The starting design is a 66-residue helical minibinder that rests its first and third helices against an RNA polymerase sigma factor. All structures and binding outcomes described here are computed predictions rather than laboratory measurements.

Target sequence: METLSDNSLMLKVKHGENHKLGLLYERYKRRLFGFFYQMNKDASLSEDLVQNVFIRVLKYKHTYTEESKFITWIFQIARNVNYDNFKKIKKHQHKNIEEVDYTLNGYDDIQKDIETSENTFILKKAMQLLSNEKREFLTLSKFKELKYKEVGQIMGCTEGAARTKVHRALQELKEVYLTLDKR

Starting binder sequence: SMNLTPAERKNMVNKLMVRQLLAILDEDDVEFERLKAMFKEVSGLDYSDEEQKRIVKAKIGYELGV

Modelled complex:
Amino acid sequence: METLSDNSLMLKVKHGENHKLGLLYERYKRRLFGFFYQMNKDASLSEDLVQNVFIRVLKYKHTYTEESKFITWIFQIARNVNYDNFKKIKKHQHKNIEEVDYTLNGYDDIQKDIETSENTFILKKAMQLLSNEKREFLTLSKFKELKYKEVGQIMGCTEGAARTKVHRALQELKEVYLTLDKR
Amino acid sequence: SMNLTPAERKNMVNKLMVRQLLAILDEDDVEFERLKAMFKEVSGLDYSDEEQKRIVKAKIGYELGV
Repeated sequence: METLSDNSLMLKVKHGENHKLGLLYERYKRRLFGFFYQMNKDASLSEDLVQNVFIRVLKYKHTYTEESKFITWIFQIARNVNYDNFKKIKKHQHKNIEEVDYTLNGYDDIQKDIETSENTFILKKAMQLLSNEKREFLTLSKFKELKYKEVGQIMGCTEGAARTKVHRALQELKEVYLTLDKR
Repeated sequence: SMNLTPAERKNMVNKLMVRQLLAILDEDDVEFERLKAMFKEVSGLDYSDEEQKRIVKAKIGYELGV
């Protein structure tokens, strides 16, 4: 039974009851992991990034206000954590551009269904060819099932702009998928 | 018009399901129905719209939600 809202728990954390953060962690760890995994396709990294989100929640807890939903605030933090990590990876991997492409094409994991894996591989490849911004809009809207108002708050745009950007990102995904699937 | 091996048939069914997912996300019911008709032709399976959407989301949608 949910007895306290996310906002209420975060206000308690803000006022010194840091142990309440564990409850928020349990509520959000899977959704945050899914977001990072969709962006990075690396389970170990995604686990680390979830931890980094909650470290930042403690560091910046005094900036939280009830003017926004906790879910939009924590996903704004998640975006920043992911961006900072992307900058680190790009800095260390600029010499390995060829390996990045090999990793995408050489995707070989424990999936049992080879034929299903090939078709989903093309779809995953199409997702990775989108810009980071477009992938974020699609992930937040279609996979985390956030409303366009919430997506707009997370991405820093209006609800109408979020709806338009999600639509454009989806049309590009369709186009890229169909191009790759012809091959 | 189809003399597909079992493997070729399964592959075409999966490709149709990916395209059905894209139609579902785009809320394009006309395209969804067109693809469902093709799915029936290739697979021989005639699910209700609700069941087809559930199957597509379960098999293909998972890959976009992770």

Along helix 1, binder Val18, Leu22 and Leu25 cover a largely hydrophobic strip that includes target Leu123, Tyr177, Leu173 and Leu170. Beside them, binder Arg19 and Asp26 form salt bridges with target Asp181 and Lys174, respectively. From helix 3, binder Glu63 pairs with target Lys124, and binder Leu64 lies against target Leu123 and Phe143. Each trial mutates the template, meaning the best design so far.

In trial 1, V18M makes the design far less likely to bind, by the model. The valine sits against target Asn119, Leu123 and Tyr177, whereas the methionine variant cannot be placed reliably. Both side chains are hydrophobic, so the probable difficulty is fitting a longer one into this space.

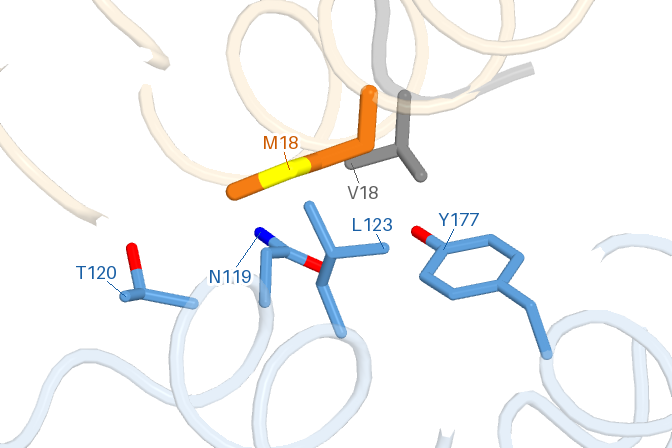
V18M is shown with the old side chain in gray, the new one in orange, and target Asn119, Thr120, Leu123 and Tyr177 in blue. Throughout, dashed lines are the polar contacts of just the one model drawn; the text goes by what most predictions agree on, which may be fewer bonds.

Trial 2 introduces N11K/F39Y, and the model finds this variant more likely to bind, making it the template. Binder Asn11 hydrogen-bonds to target Asn119, which the lysine only grazes. Position 39, on helix 2, has no lasting contact with the target as either residue. These contacts do not explain the gain, and neither mutation can be credited alone.

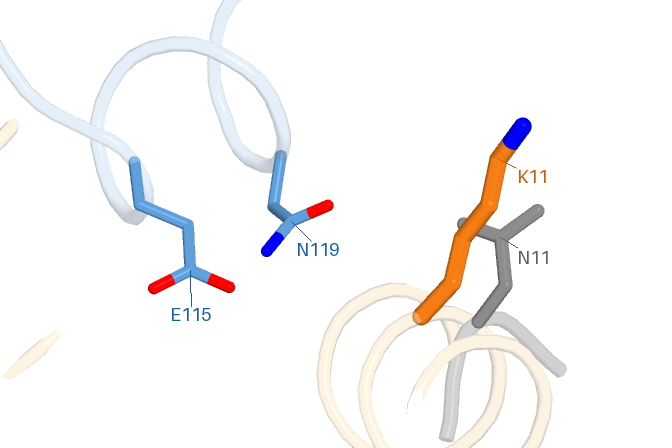
N11K is shown beside target Glu115 and Asn119.

With V66A in trial 3, the predicted likelihood of binding is about the same. The binder's C-terminal residue leans on target Phe143 as either valine or alanine, suggesting that the extra methyl groups add little here. The template keeps valine.

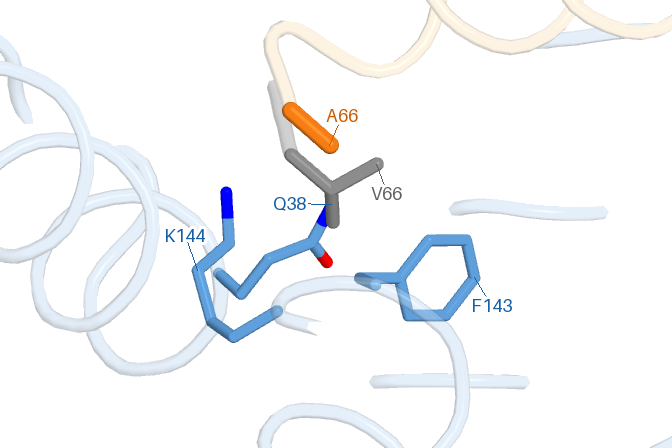
V66A is shown with target Gln38, Phe143 and Lys144.

Trial 4, K10N, leaves the design about as likely to bind, by the model. Binder Lys10 on helix 1 only brushes target Glu115, and the shorter asparagine makes no persistent contact. There seems to be little interaction to lose, and the mutation is not kept.

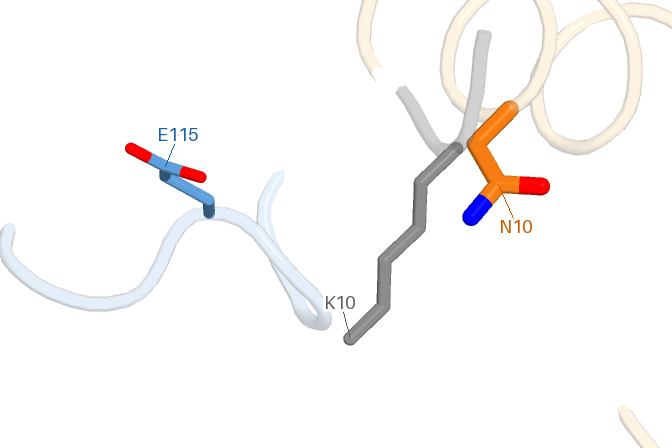
K10N is shown near target Glu115.

The K15Y/L25N variant of trial 5 is far less likely to bind, by the model, and has no dependable placement. In the template, binder Lys15 forms a salt bridge with target Asp181, while binder Leu25 touches target Phe143 and Leu170 and makes a backbone hydrogen bond to target Lys142. Losing the charge pair or putting a polar amide on a hydrophobic patch could each be costly, and this trial cannot separate them.

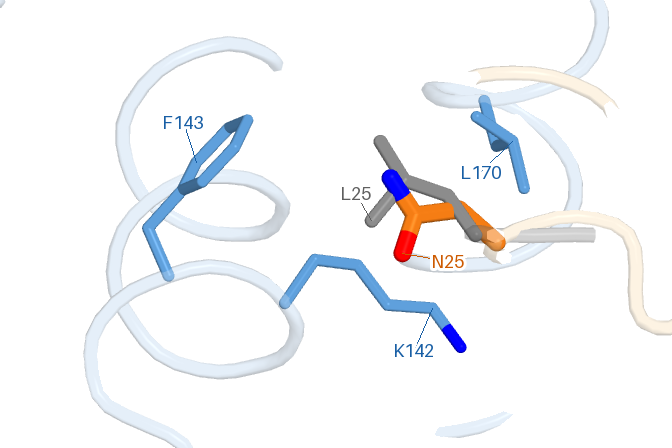
L25N, overlaid on the template's pose, is shown with target Lys142, Phe143 and Leu170.

Trial 6 tests K57R, which the model judges about as likely to bind as the template. Binder Lys57 on helix 3 has no regular partner on the target, while arginine reaches target Glu145 to form a salt bridge. Exposed charge pairs often yield little because water competes for both partners, which may apply here. Lysine stays.

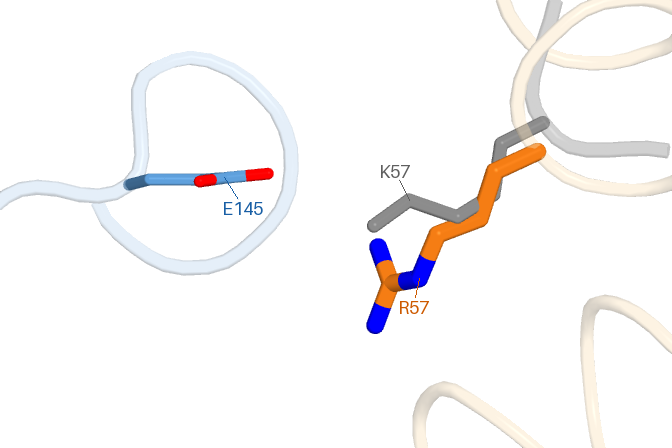
K57R is shown next to target Glu145.

In trial 7, V18L leaves the binder far less likely to bind, according to the model. The template's valine contacts target Leu123 and Tyr177; leucine keeps Tyr177 but meets Asn119 in place of Leu123. Binder Leu22 also loses target Leu173, and a new salt bridge between binder Lys57 and target Glu145 does not compensate. Together with V18M, this suggests that a larger side chain at position 18 disturbs the seating of helix 1.

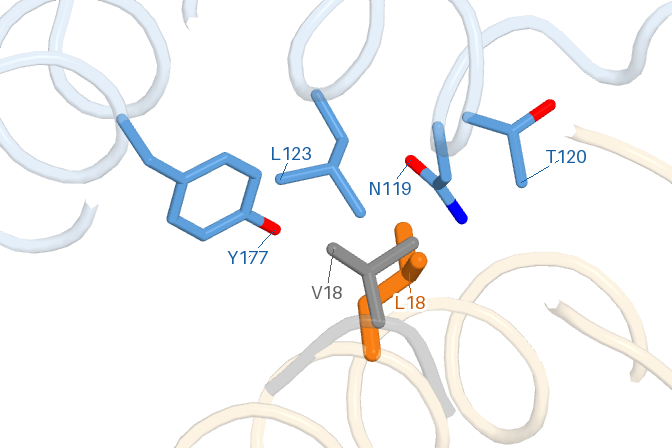
V18L is shown among target Asn119, Thr120, Leu123 and Tyr177.

Trial 8 makes L25G, and predicted binding becomes far less likely. Glycine removes the side chain that covers target Phe143 and Leu170, and the model finds no convincing arrangement of the complex. Lost hydrophobic contact is a plausible cause, although glycine may also loosen the helix.

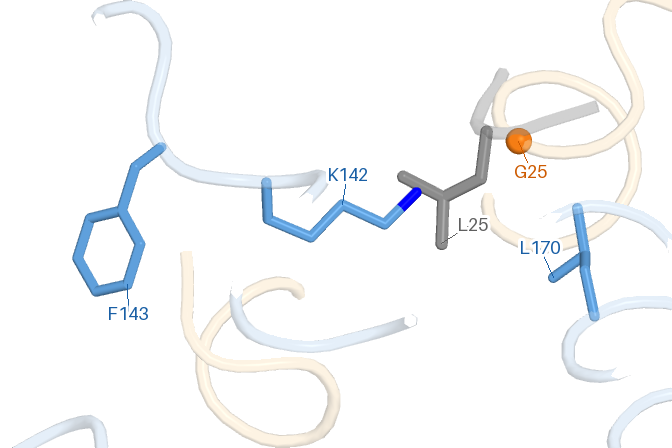
L25G is shown with target Lys142, Phe143 and Leu170.

L22Y, in trial 9, gives a design that is far less likely to bind, by the model. Binder Leu22 nestles among Leu173, Lys174 and Tyr177 on one target helix, and with tyrosine the binder's position becomes uncertain. The rigid ring and its hydroxyl are probably too bulky or too polar for that site.

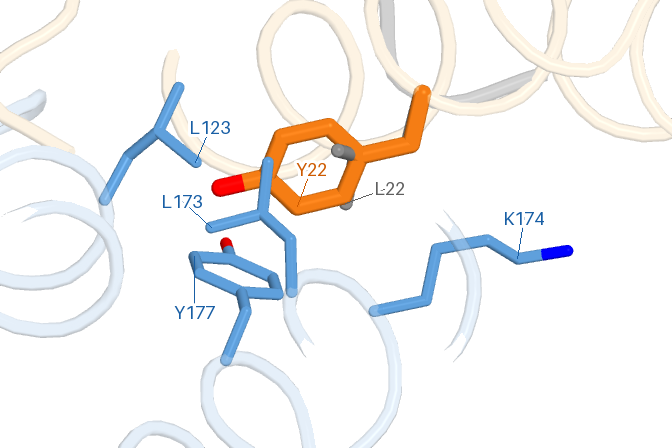
L22Y, overlaid on the template's pose, is shown with target Leu123, Leu173, Lys174 and Tyr177.

Trial 10 makes L25F, which the model rates more likely to bind. Phenylalanine preserves the backbone hydrogen bond to target Lys142 and the contacts with target Phe143 and Leu170, and it also lies against Lys142. Elsewhere, binder Asn14 and Lys15 gain contacts with target Ser117 and Asn119, respectively, and binder Lys57 pairs with target Glu145. The broad ring appears to cover this patch more fully than leucine does. This variant becomes the template.

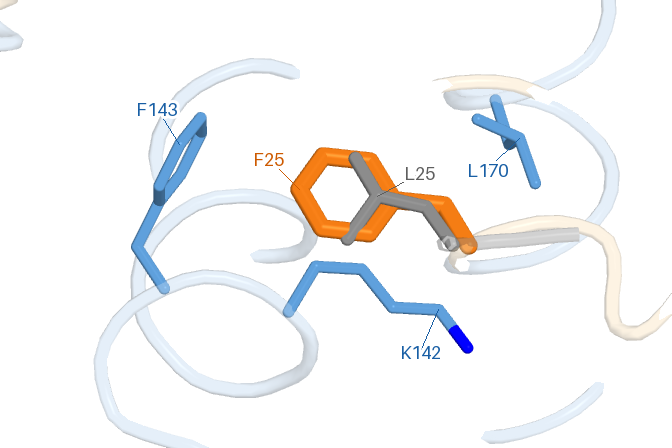
L25F is shown with target Lys142, Phe143 and Leu170.

With N14W/I60E in trial 11, the design is far less likely to bind, by the model, and no trustworthy bound structure emerges. In the template, binder Asn14 rests on target Ser117, and binder Ile60 lightly touches target Thr120 and Leu123. Tryptophan may crowd the target loop at Ser117, or glutamate may bring a charge too near the hydrophobic strip. Their separate effects are unknown.

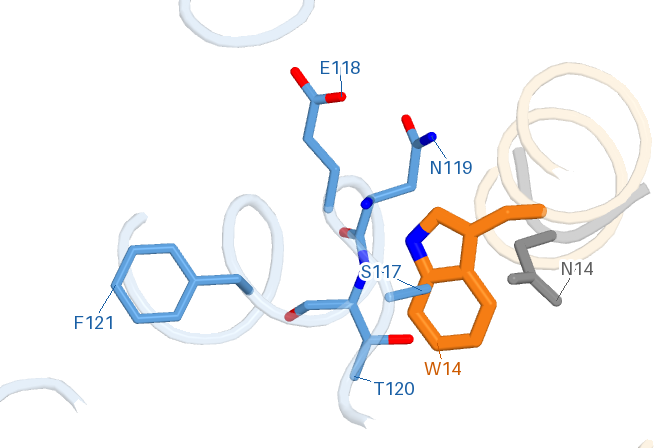
N14W, overlaid on the template's pose, is shown with target residues Ser117 through Phe121.

Trial 12 applies V66A to the current template, and the result is more likely to bind, by the model, and is carried forward. Valine and alanine both touch target Gln38 and Phe143, so the contacts offer no explanation. The same mutation is neutral in trial 3, before L25F, hinting that its effect depends on the rest of the interface.

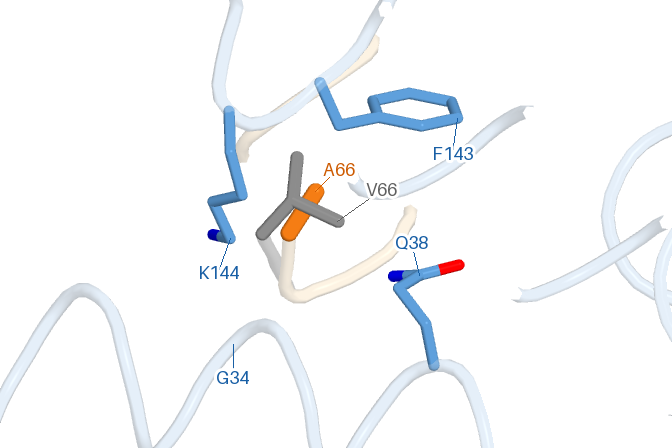
V66A is shown with target Gly34, Gln38, Phe143 and Lys144.

In trial 13, the model finds K11M/K57S less likely to bind. In this template, binder Lys11 and Lys57 form salt bridges with target Glu118 and Glu145, respectively. Methionine merely skims target Glu118 and Asn119, and serine has no consistent contact. Removing both charge pairs probably accounts for the decline, though the share of each is unresolved.

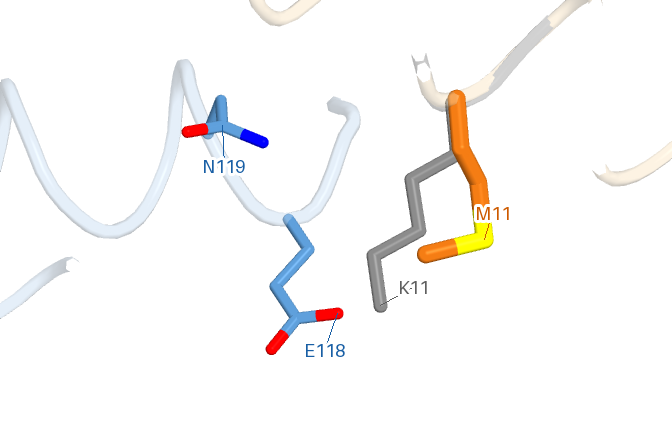
K11M is shown beside target Glu118 and Asn119.

Trial 14 combines L4M/F25L and yields a design less likely to bind, by the model. Binder position 4 lies in a loop and does not engage the target in either form. Leucine at 25 retains target Lys142 and Leu170 but loses Phe143. Binder Lys57 also parts from target Glu145, and binder Leu64 from target Thr120. Given trial 10, the return to leucine is the likelier cause.

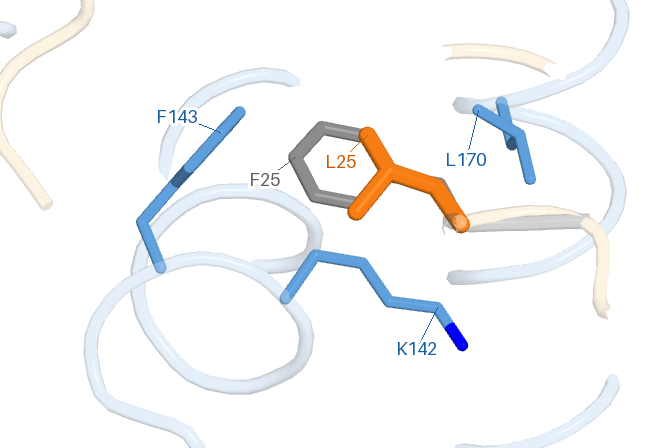
F25L is shown with target Lys142, Phe143 and Leu170.

The L21F/E63K variant in trial 15 is far less likely to bind, according to the model. Binder Leu21 scarcely reaches target Leu123, whereas phenylalanine presses on both Leu123 and Phe143. Lysine at 63 keeps the backbone hydrogen bond to target Lys124 and still touches target Thr120, but loses the glutamate's hydrogen bond to Thr120 and its contact with target Thr116. Binder Leu64 loses Thr120 as well. The ring may wedge the surfaces apart, or the lysine may be unwelcome near target Lys124; neither effect is isolated.

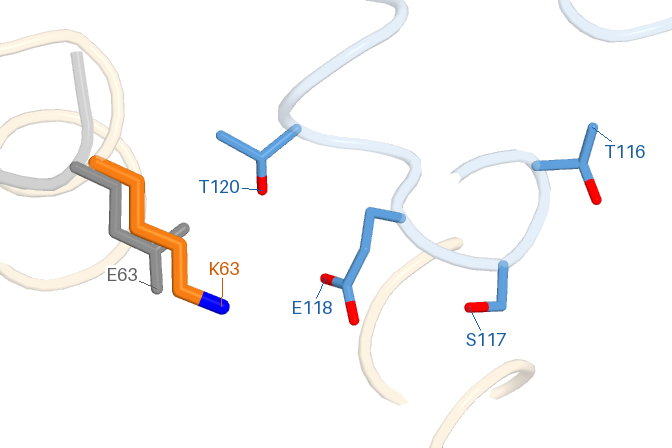
E63K is shown with target Thr116, Ser117, Glu118 and Thr120.

Trial 16, L22M/F25Q, makes binding far less likely by the model, which cannot settle on a position for the binder. Flexible methionine replaces the leucine held by target Leu173, Lys174 and Tyr177, and polar glutamine replaces the ring on target Lys142, Phe143 and Leu170. The result fits a need for hydrophobic bulk at position 25, but methionine could also contribute.

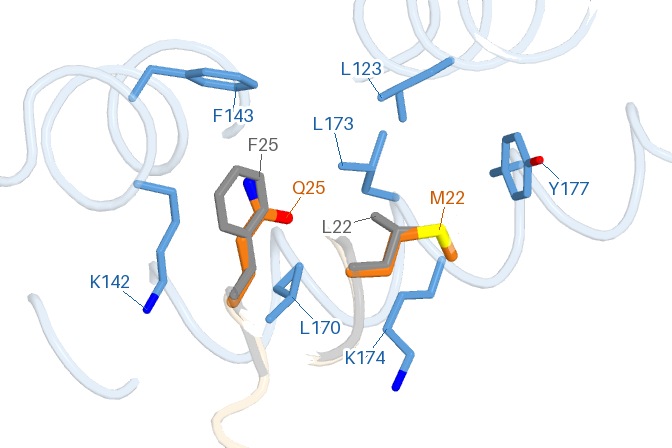
L22M/F25Q, overlaid on the template's pose, is shown with target residues including Phe143, Leu170, Leu173 and Tyr177.

In trial 17, L64A produces a design far less likely to bind, by the model. Binder Leu64 fits among target Thr120, Leu123, Lys124 and Phe143 and makes backbone hydrogen bonds to target Gln38 and Lys41. Alanine maintains none of these. Binder Glu63 also loses its hydrogen bond to target Thr120, and binder Ala66 leaves target Phe143, suggesting that the leucine anchors the whole C-terminal end.

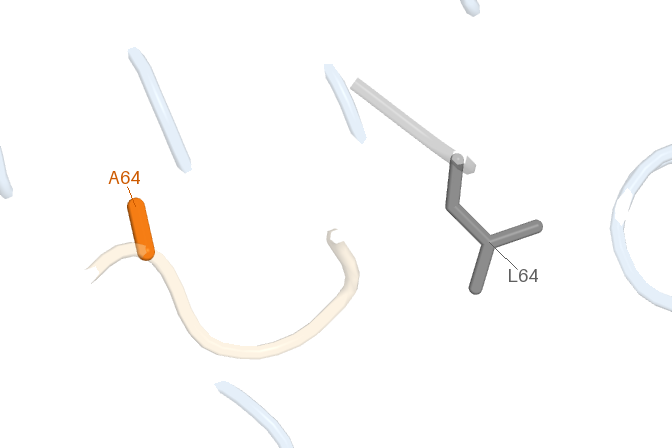
L64A is shown with the old binder overlaid on the new pose and no target residue near enough to draw.

The best design is the template from trial 12, which carries N11K/L25F/F39Y/V66A. By the model, it is far more likely to bind than the starting design, and its interface is predicted with confidence.

Final binder sequence: SMNLTPAERKKMVNKLMVRQLLAIFDEDDVEFERLKAMYKEVSGLDYSDEEQKRIVKAKIGYELGA

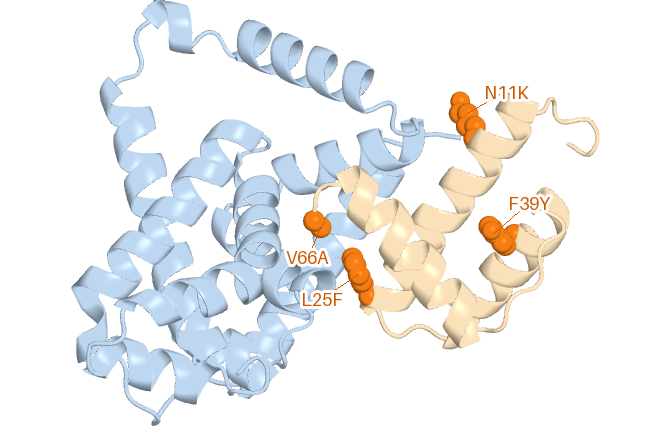
The final complex is shown with the target in pale blue, the binder in pale orange, and the side chains that differ from the start as orange spheres.

Against this target, the predictions favor an interface carried by closely fitted hydrophobic residues at binder positions 18, 22, 25 and 64. Position 18 suits a compact valine against target Leu123 and Tyr177, and position 22 a leucine among target Leu173, Lys174 and Tyr177. Position 25 does best with an aromatic ring over target Lys142, Phe143 and Leu170. Position 64 calls for the bulk of leucine between target Leu123 and Phe143, while a small alanine serves at nearby position 66.

Around this core, the favored design has complementary charges: binder Lys11, Arg19 and Lys57 face target Glu118, Asp181 and Glu145, and binder Asp26 faces target Lys174. Binder Asn14 and Glu63 hydrogen-bond to target Thr120, although the individual value of these polar contacts is less certain. The predictions argue against lengthening the side chain at 18, placing tyrosine at 22, or cutting back 25 or 64. On the evidence of paired mutations only, they also disfavor polar residues at 25, removing both Lys11 and Lys57, and the combinations N14W/I60E and L21F/E63K.